# Variants of an antibody Fv against an ADF-H domain-containing protein

The target was an ADF-H domain-containing protein: MANNTCDIDNGVLESFKKFRFRKAKSNAALVLKIDPKQLMIVEDETHENVTIDDLASELPDTSPRYIVLSYENKHDDGRVSYPLVGLFYCPDGSSDQSRMLYASAKSYVFQKADISGKIYDLNEAEELTDSWLAERLKGSSTRP

The starting Fv, with its heavy chain (HC) and light chain (LC) each numbered sequentially, was: VH: QITLKESGPTLVKPTQTLTLTCTVSGFSLKRNRIHWIRQPPGKALEWLGVIRRMGVKQYNAAFMSRLTITKDNSKNQVVLTMNNMDPVDTATYYCARSQGGAKWVDYWGQGTLVTVSS VL: DIQMTQSPSSLSASVGDRVTITCKASQDIRWELAWYQQKPGKAPKLLIYDAFIRATGVPDRFSGSGYGTDFTFTISSLQPEDIATYFCQQTYNPPYTFGQGTKLEIK

Computed backbone of the complex, before any changes:
């Protein structure tokens, strides 16, 4: 792909590095949005030590988001891992233009975040739960 | 019909604690945030803080040491507590709603004037 | 904290006039600005968010523009019911600070 619809803000690229090398033992989320005038992916909010329910409660009803999630995954055998998960949140209340714009940049965003196998779509904030994530992470057959 | 209404004392003495209750109707506190905002006479509005849908609070650092926001989803109430009131805290106090992850508010209460004096 | 400087502080205009109110941020807030209307004796009402998006039910005569530090709110053709105080709010970084407001009167 020679060109993308949106550029990524340098601050976001720096945040990707910080998330990739994060050592804290808790959930963290980097929430991204598109600047509609500059067509640039920018940081919306960063959450440290956040529950999945709290993260879901912060998602807007009328606008999509990209989420890079460092997820505290508690396995049945007592192991805990912190995989990076990509979430593409595209709620039904979003305009068609917004949905198309965010869909067009999805692959590029998560490629730059170095996430390839654990990218999941959401259409409603209420779908985002620990059980939903655990189910998807089992289905991916990937290592933590 | 979405409404917010502030209630509580209109006169408070210096050093006392202010407690204001925001009673909401027409929406669920489980799906919405409530902000507290005040306006001292003749001055700009000041954002005090917000309680998020799952109960997480965020306060303006200038008030953080004496401000508490709590809620009771079953009673449709959000409570502002501000300790150690001073005459400079005389203001009209508003509660206001935002939905989803929005930082802008879409519905405001009518406000209640709180006077702090001896 | 981000300071919001709103001008003018008061304004008189005739029905049908184009009205412009400005809001300046002390630092870059991108497009993250809201405009509110408060009619006398009533609760404030959201008109514009994200600098240029009209809230549901807001008439087309209300519009907003700007990016970075300089923002403009416009009423394209003033109506009698538009008597109110108008204020901006930056929604970029907490605390989410407000302009001091503009009182709009009809001549």

All structures and effects on binding described here were inferred by computation, and none was observed experimentally.

## The CDR-H3 and CDR-L1 loops

The change HC G100->Y was predicted to diminish binding relative to the starting design, which served as the initial reference. This CDR-H3 glycine lay lightly against target S57, L59, P60 and D61. The mutant could not be placed reliably on the target, possibly because an aromatic ring needed more room than the site offered.

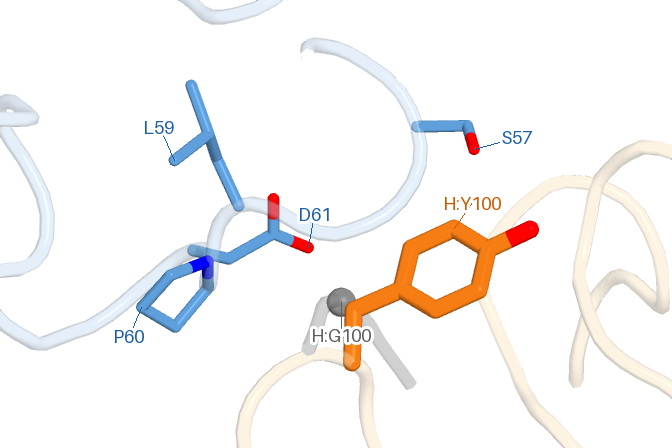
HC G100->Y, with the old residue in gray, the new side chain in orange and target S57, L59, P60 and D61 in blue. Each close-up shows one of several predicted models, with close polar atoms joined by dashes; only those that persist from model to model count as bonds in the text.

In CDR-L1, the LC W31->H mutant was predicted to bind more weakly. Tryptophan had rested on target K33, D35, P36 and V42. A smaller, more polar ring might have suited this patch less well, but no dependable model of the complex emerged to support that reading.

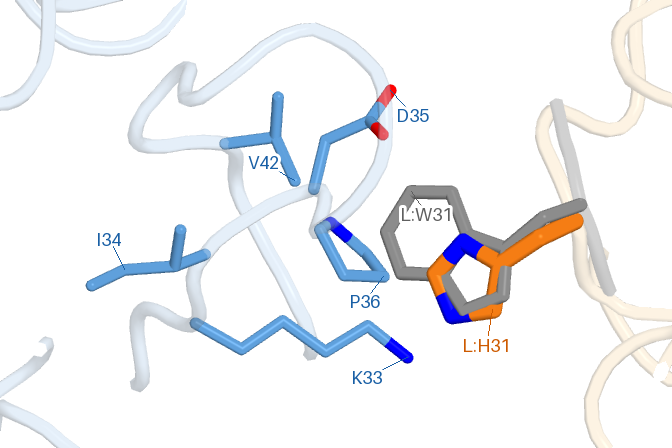
LC W31->H, laid onto the reference pose, beside target K33, D35, P36 and V42.

LC W31->K was also predicted to diminish binding. The binding geometry was again uncertain, although a positive charge introduced near target K33 was a plausible liability. The reference kept its tryptophan.

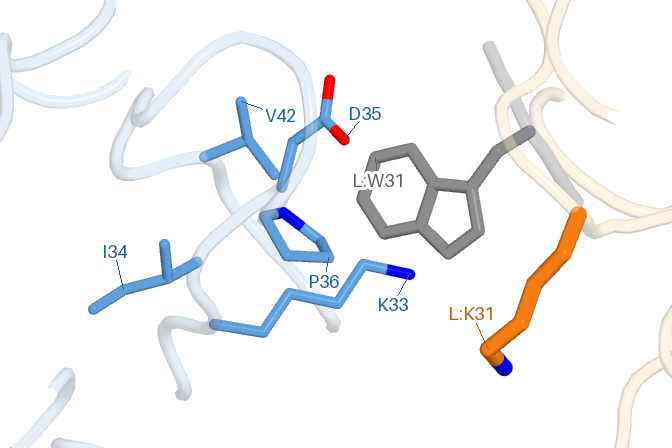
LC W31->K beside target K33, D35, P36 and V42.

## Around target S57 and K33

HC R53->A, in CDR-H2, was predicted to boost binding greatly, and this mutant became the reference. Arginine had packed against target S57 and hydrogen-bonded to the backbone of target A56, S57 and L59. Alanine kept the packing and used its own backbone to bond with target E58. Nearby, HC R31 gained a hydrogen bond to the target L59 backbone and a salt bridge with target D61, while HC M54 exchanged its contact with target D53 for one with E58. LC R30 lost a bond to the target E43 backbone. Removing the long side chain may have let its neighbours settle more favorably against the target.

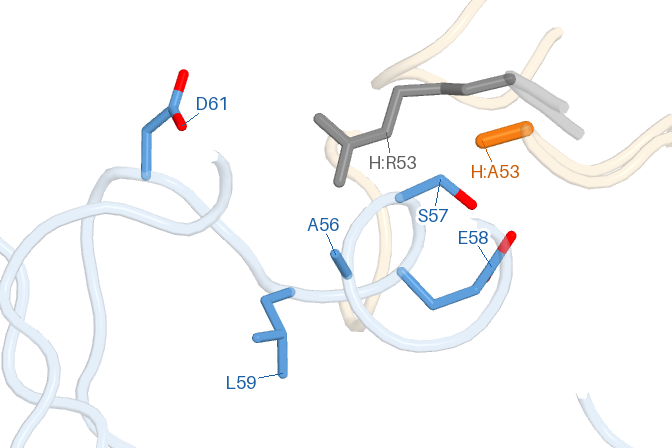
HC R53->A with target A56, S57, E58, L59 and D61.

With LC E32->R, the Fv was predicted to bind far more weakly. The glutamate had formed a salt bridge with target K33, and the mutant had no well-defined position on the target. Reversing the charge probably turned an attraction into a repulsion.

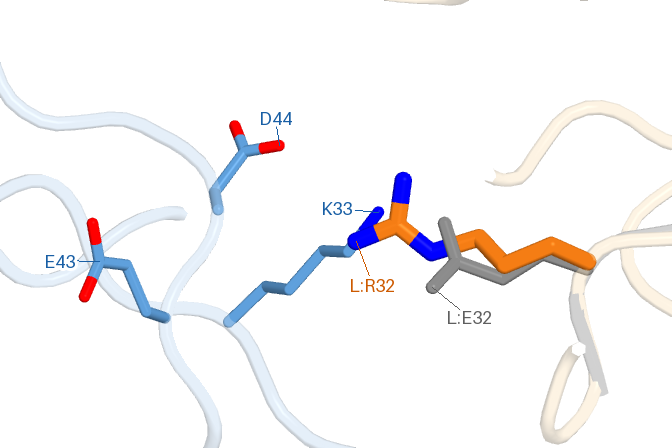
LC E32->R, laid onto the reference pose, with target K33, E43 and D44.

## Around target R65 and E58

A large boost in binding was predicted for HC A102->E, which was carried forward. Alanine had made no persistent contact, whereas glutamate lay against target P60 and formed a salt bridge with target R65. The backbone of HC G101 also gained a hydrogen bond to that arginine and altered its bonding to target E58. The longer, acidic side chain appeared to exploit a basic site on a largely acidic surface.

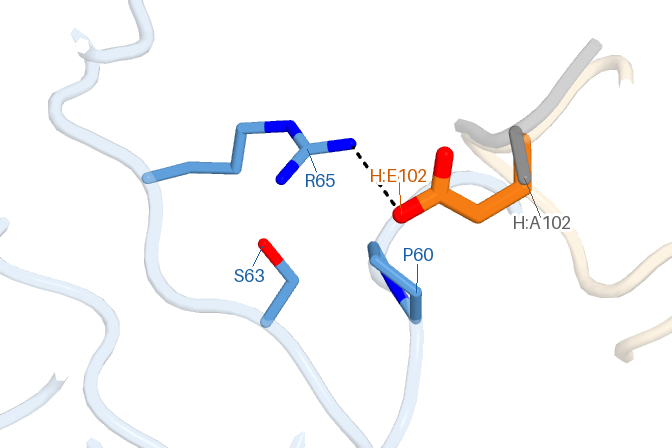
HC A102->E with target P60, S63 and R65.

The HC R52->L mutant was predicted to bind more tightly and became the reference in turn. It gave up salt bridges with target E45 and E58 in exchange for leucine packing against the latter. The backbones of HC A53 and HC M54 gained hydrogen bonds to target E58, and HC K103 picked up a salt bridge with target E45. Both acids thus still had partners, which may explain why a compact hydrophobic residue could improve on a complementary charge.

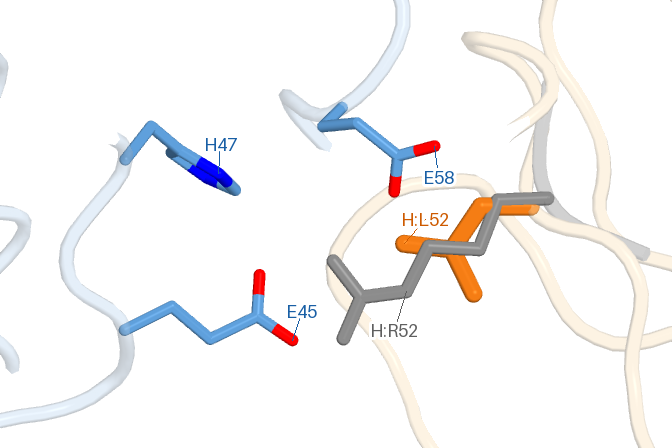
HC R52->L with target E45, H47 and E58.

## Along the target segment from S57 to T62

HC Q99->N left predicted binding about the same and was not retained. Glutamine had contacted target P60 and hydrogen-bonded to target T62 and the D61 backbone. The shorter asparagine kept that backbone bond but concentrated its other contacts on target D61, while HC G101 rearranged its bonding to target E58 and lost its bond to R65. The two polar networks seemed roughly equivalent.

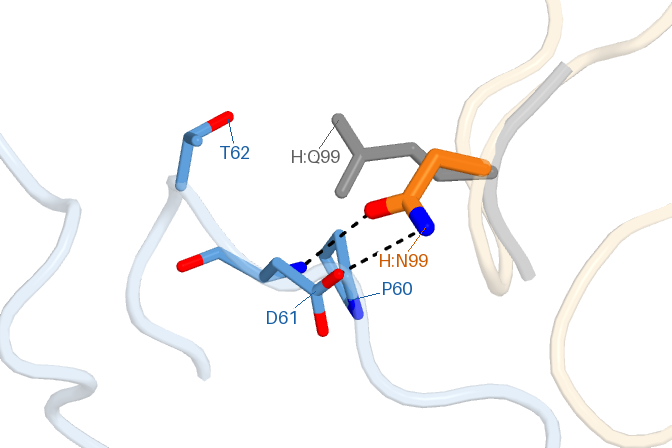
HC Q99->N with target P60, D61 and T62.

Weaker binding was predicted for HC L52->P. Proline only grazed target E58, against which leucine had packed. HC A53 also lost its packing on target S57, and HC M54 lost both packing and a hydrogen bond with target E58. Proline restricts the backbone, and it may have disturbed the shape with which CDR-H2 met the target helix.

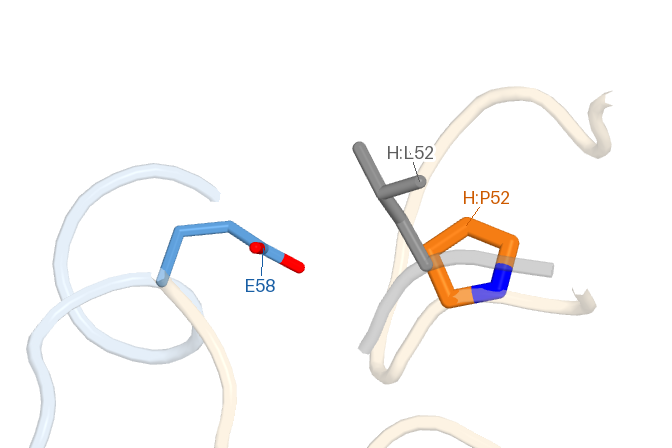
HC L52->P with target E58.

HC G100->H was predicted to diminish binding sharply. Where glycine had merely brushed the surface, histidine packed against target E58, L59 and P60 and hydrogen-bonded to D61 and the L59 backbone. However, HC Q99 lost its hold on target P60 and the D61 backbone, and the bond between HC G101 and target E58 changed. The added contacts apparently came at the expense of the surrounding loop.

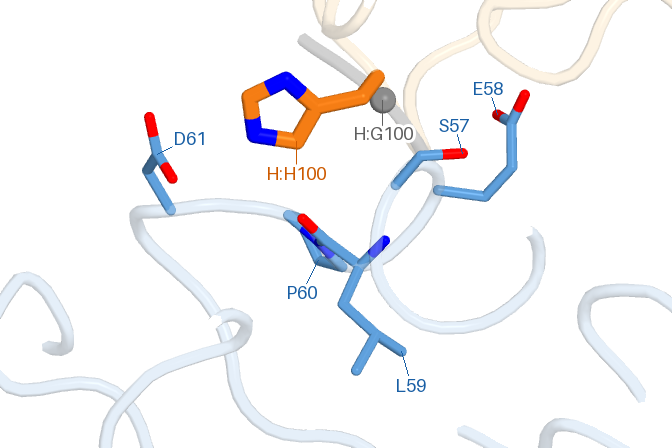
HC G100->H with target S57, E58, L59, P60 and D61.

The HC G100->R mutant was likewise predicted to bind much more weakly. Arginine lay along target S57, E58 and L59, bonded to the L59 backbone and formed salt bridges with D61 and E126. Meanwhile, HC R31 lost its own bond to target L59, and HC Q99 lost the same contacts as in the histidine mutant. Together, tyrosine, histidine and arginine suggested that bulk at HC position 100 was unfavorable whatever its chemistry.

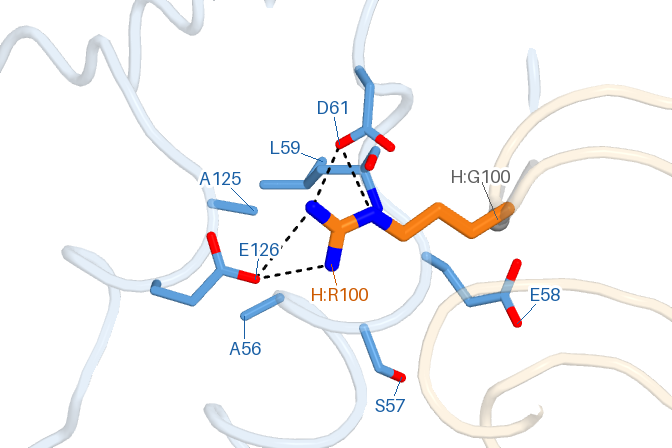
HC G100->R with target S57, E58, L59, D61 and E126.

At the adjacent position, HC G101->S made no appreciable difference to predicted binding, so glycine stayed. Its backbone had bonded to target E58 and R65. Serine bonded to the target E58 backbone and to D44 instead, while HC Q99 lost its bond to target T62 and gained packing on D61. A small polar side chain appeared to fit here without net benefit.

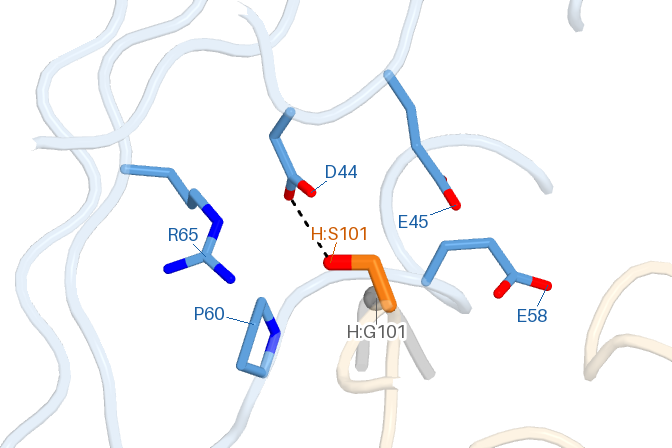
HC G101->S with target D44, E45, E58, P60 and R65.

## Charged side chains of CDR-H1 and CDR-H3

The HC K30->R mutant was predicted to bind about as tightly as the reference and was set aside. Lysine had scarcely reached target S57, whereas arginine formed a salt bridge with target D54 and a hydrogen bond to the D53 backbone. These added contacts did not explain the neutral outcome, although exposed ion pairs often gain little over interactions with water.

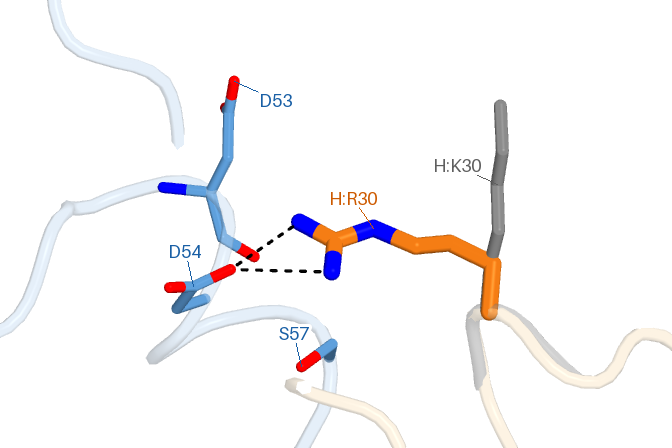
HC K30->R with target D53, D54 and S57.

HC E102->D had little effect on predicted binding, and glutamate was kept. Aspartate still packed against target P60 but no longer paired with R65. HC R31 also lost its bond to target L59, and HC Q99 its contacts with target P60 and T62. The earlier gain over alanine therefore probably did not rest on the salt bridge alone. Packing on the proline and a negative charge, which both acids provided, may have mattered more.

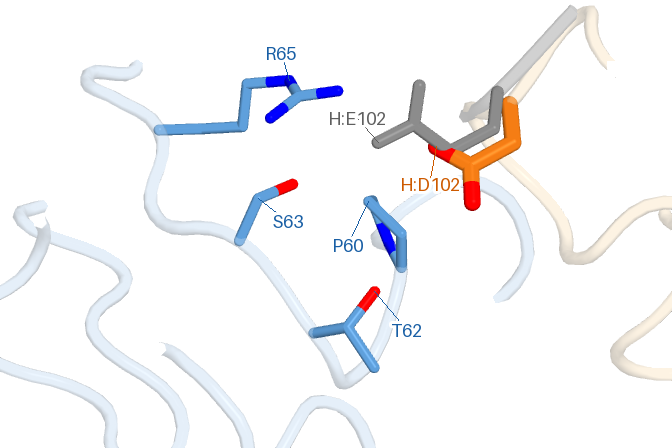
HC E102->D with target P60, T62, S63 and R65.

Predicted binding was essentially unchanged by HC R31->N, which was not adopted. Arginine had formed salt bridges with target D61 and E126 and a hydrogen bond to the L59 backbone, while asparagine made only glancing contact with target S57. No compensating contacts appeared, so the tolerance of this loss remained unexplained.

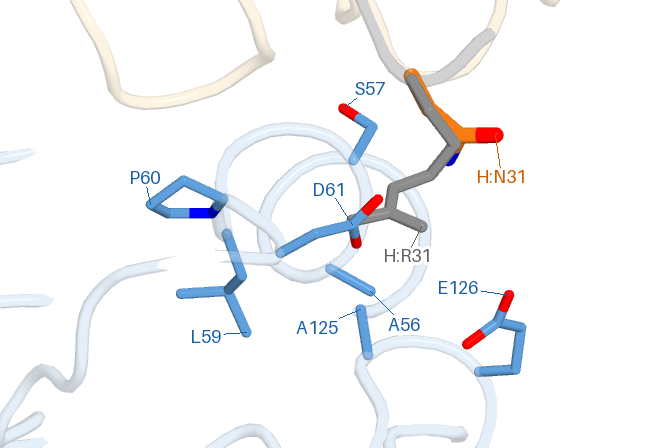
HC R31->N with target S57, L59, D61 and E126.

## The patch around target D35 and P36

LC W31->N was predicted neither to boost nor to diminish binding appreciably, and the reference stood. Tryptophan had covered target K33, D35, P36 and V42, but asparagine only skimmed D35 and P36. Elsewhere, HC K103 traded its salt bridge with target E45 for a bond to the D44 backbone and was no longer close to the like charge of target K33. LC R30 gained a bond to the target E43 backbone, and LC Y67 lost its packing on target D35. On balance, these adjustments may have offset the missing ring.

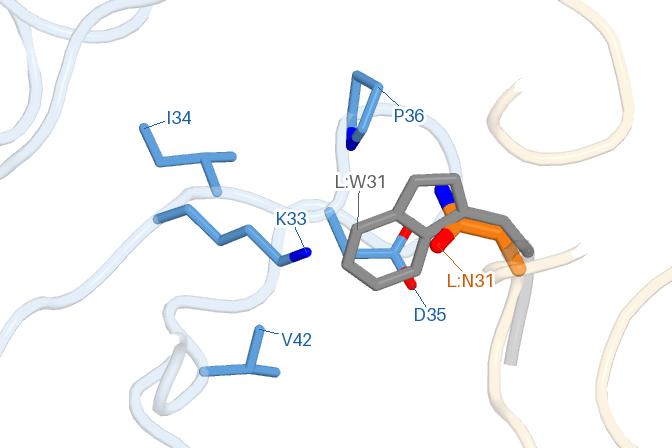
LC W31->N beside target K33, D35, P36 and V42.

The LC W31->Y mutant also roughly matched the reference in predicted binding and did not replace it. Tyrosine retained packing on target D35 and P36 but not on K33 or V42, and LC Y67 lost a hydrogen bond to target Q38. Tryptophan therefore seemed dispensable in this background. Histidine and lysine may have fared worse because they can carry positive charge near target K33, or because they were tested before the heavy chain had been changed.

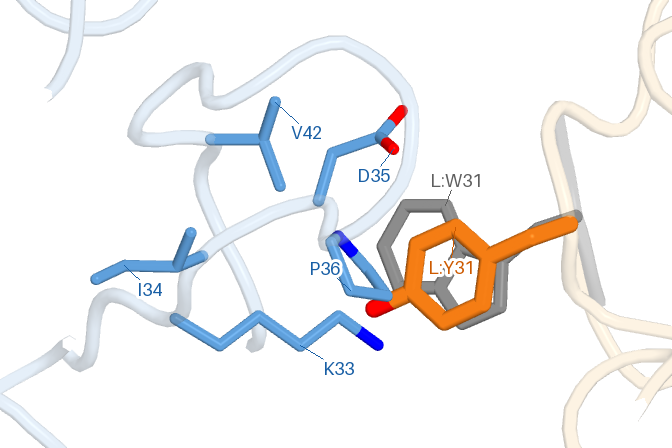
LC W31->Y beside target K33, D35, P36 and V42.

## The interface as a whole

The best design combined HC R52->L + HC R53->A + HC A102->E and was predicted to bind far more tightly than the starting Fv, with a confidently modelled interface.

Its sequence was: VH: QITLKESGPTLVKPTQTLTLTCTVSGFSLKRNRIHWIRQPPGKALEWLGVILAMGVKQYNAAFMSRLTITKDNSKNQVVLTMNNMDPVDTATYYCARSQGGEKWVDYWGQGTLVTVSS VL: DIQMTQSPSSLSASVGDRVTITCKASQDIRWELAWYQQKPGKAPKLLIYDAFIRATGVPDRFSGSGYGTDFTFTISSLQPEDIATYFCQQTYNPPYTFGQGTKLEIK

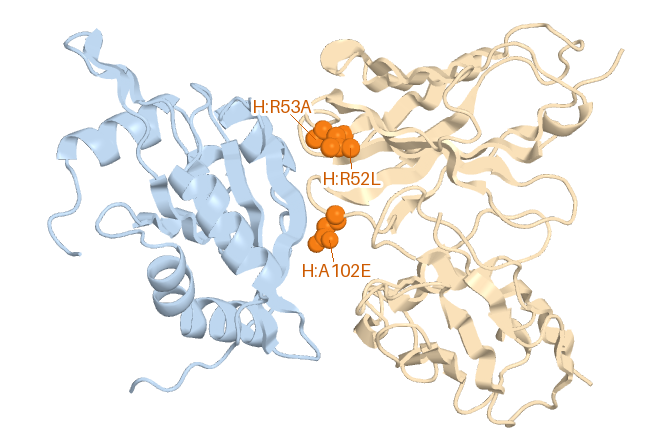
The final complex, with the target in pale blue, the Fv in pale orange and the side chains that differ from the start as orange spheres.

The predictions favored a heavy chain fitted closely around target S57, E58 and P60. In CDR-H2, this meant leucine at HC 52 and a small alanine at HC 53, with backbone groups bonding to target E58. In CDR-H3, it meant glycine at HC 100, glycine or serine at HC 101, an amide side chain at HC 99, and either acid at HC 102 near target P60 and R65. On the light chain, the predictions favored keeping LC E32 opposite target K33, while LC 31 accepted tryptophan, tyrosine or asparagine. Salt bridges from HC R33 and HC K103 and aromatic packing by LC F52 and LC Y67 also supported the modelled interface, although these positions were never varied.

The predictions disfavored bulky residues at HC 100, proline at HC 52, arginine at LC 32 and, at least in the starting background, histidine or lysine at LC 31. Although the target surface was rich in acids, additional salt bridges to them did not reliably improve predicted binding, and side chains that left their neighbours well placed generally fared better.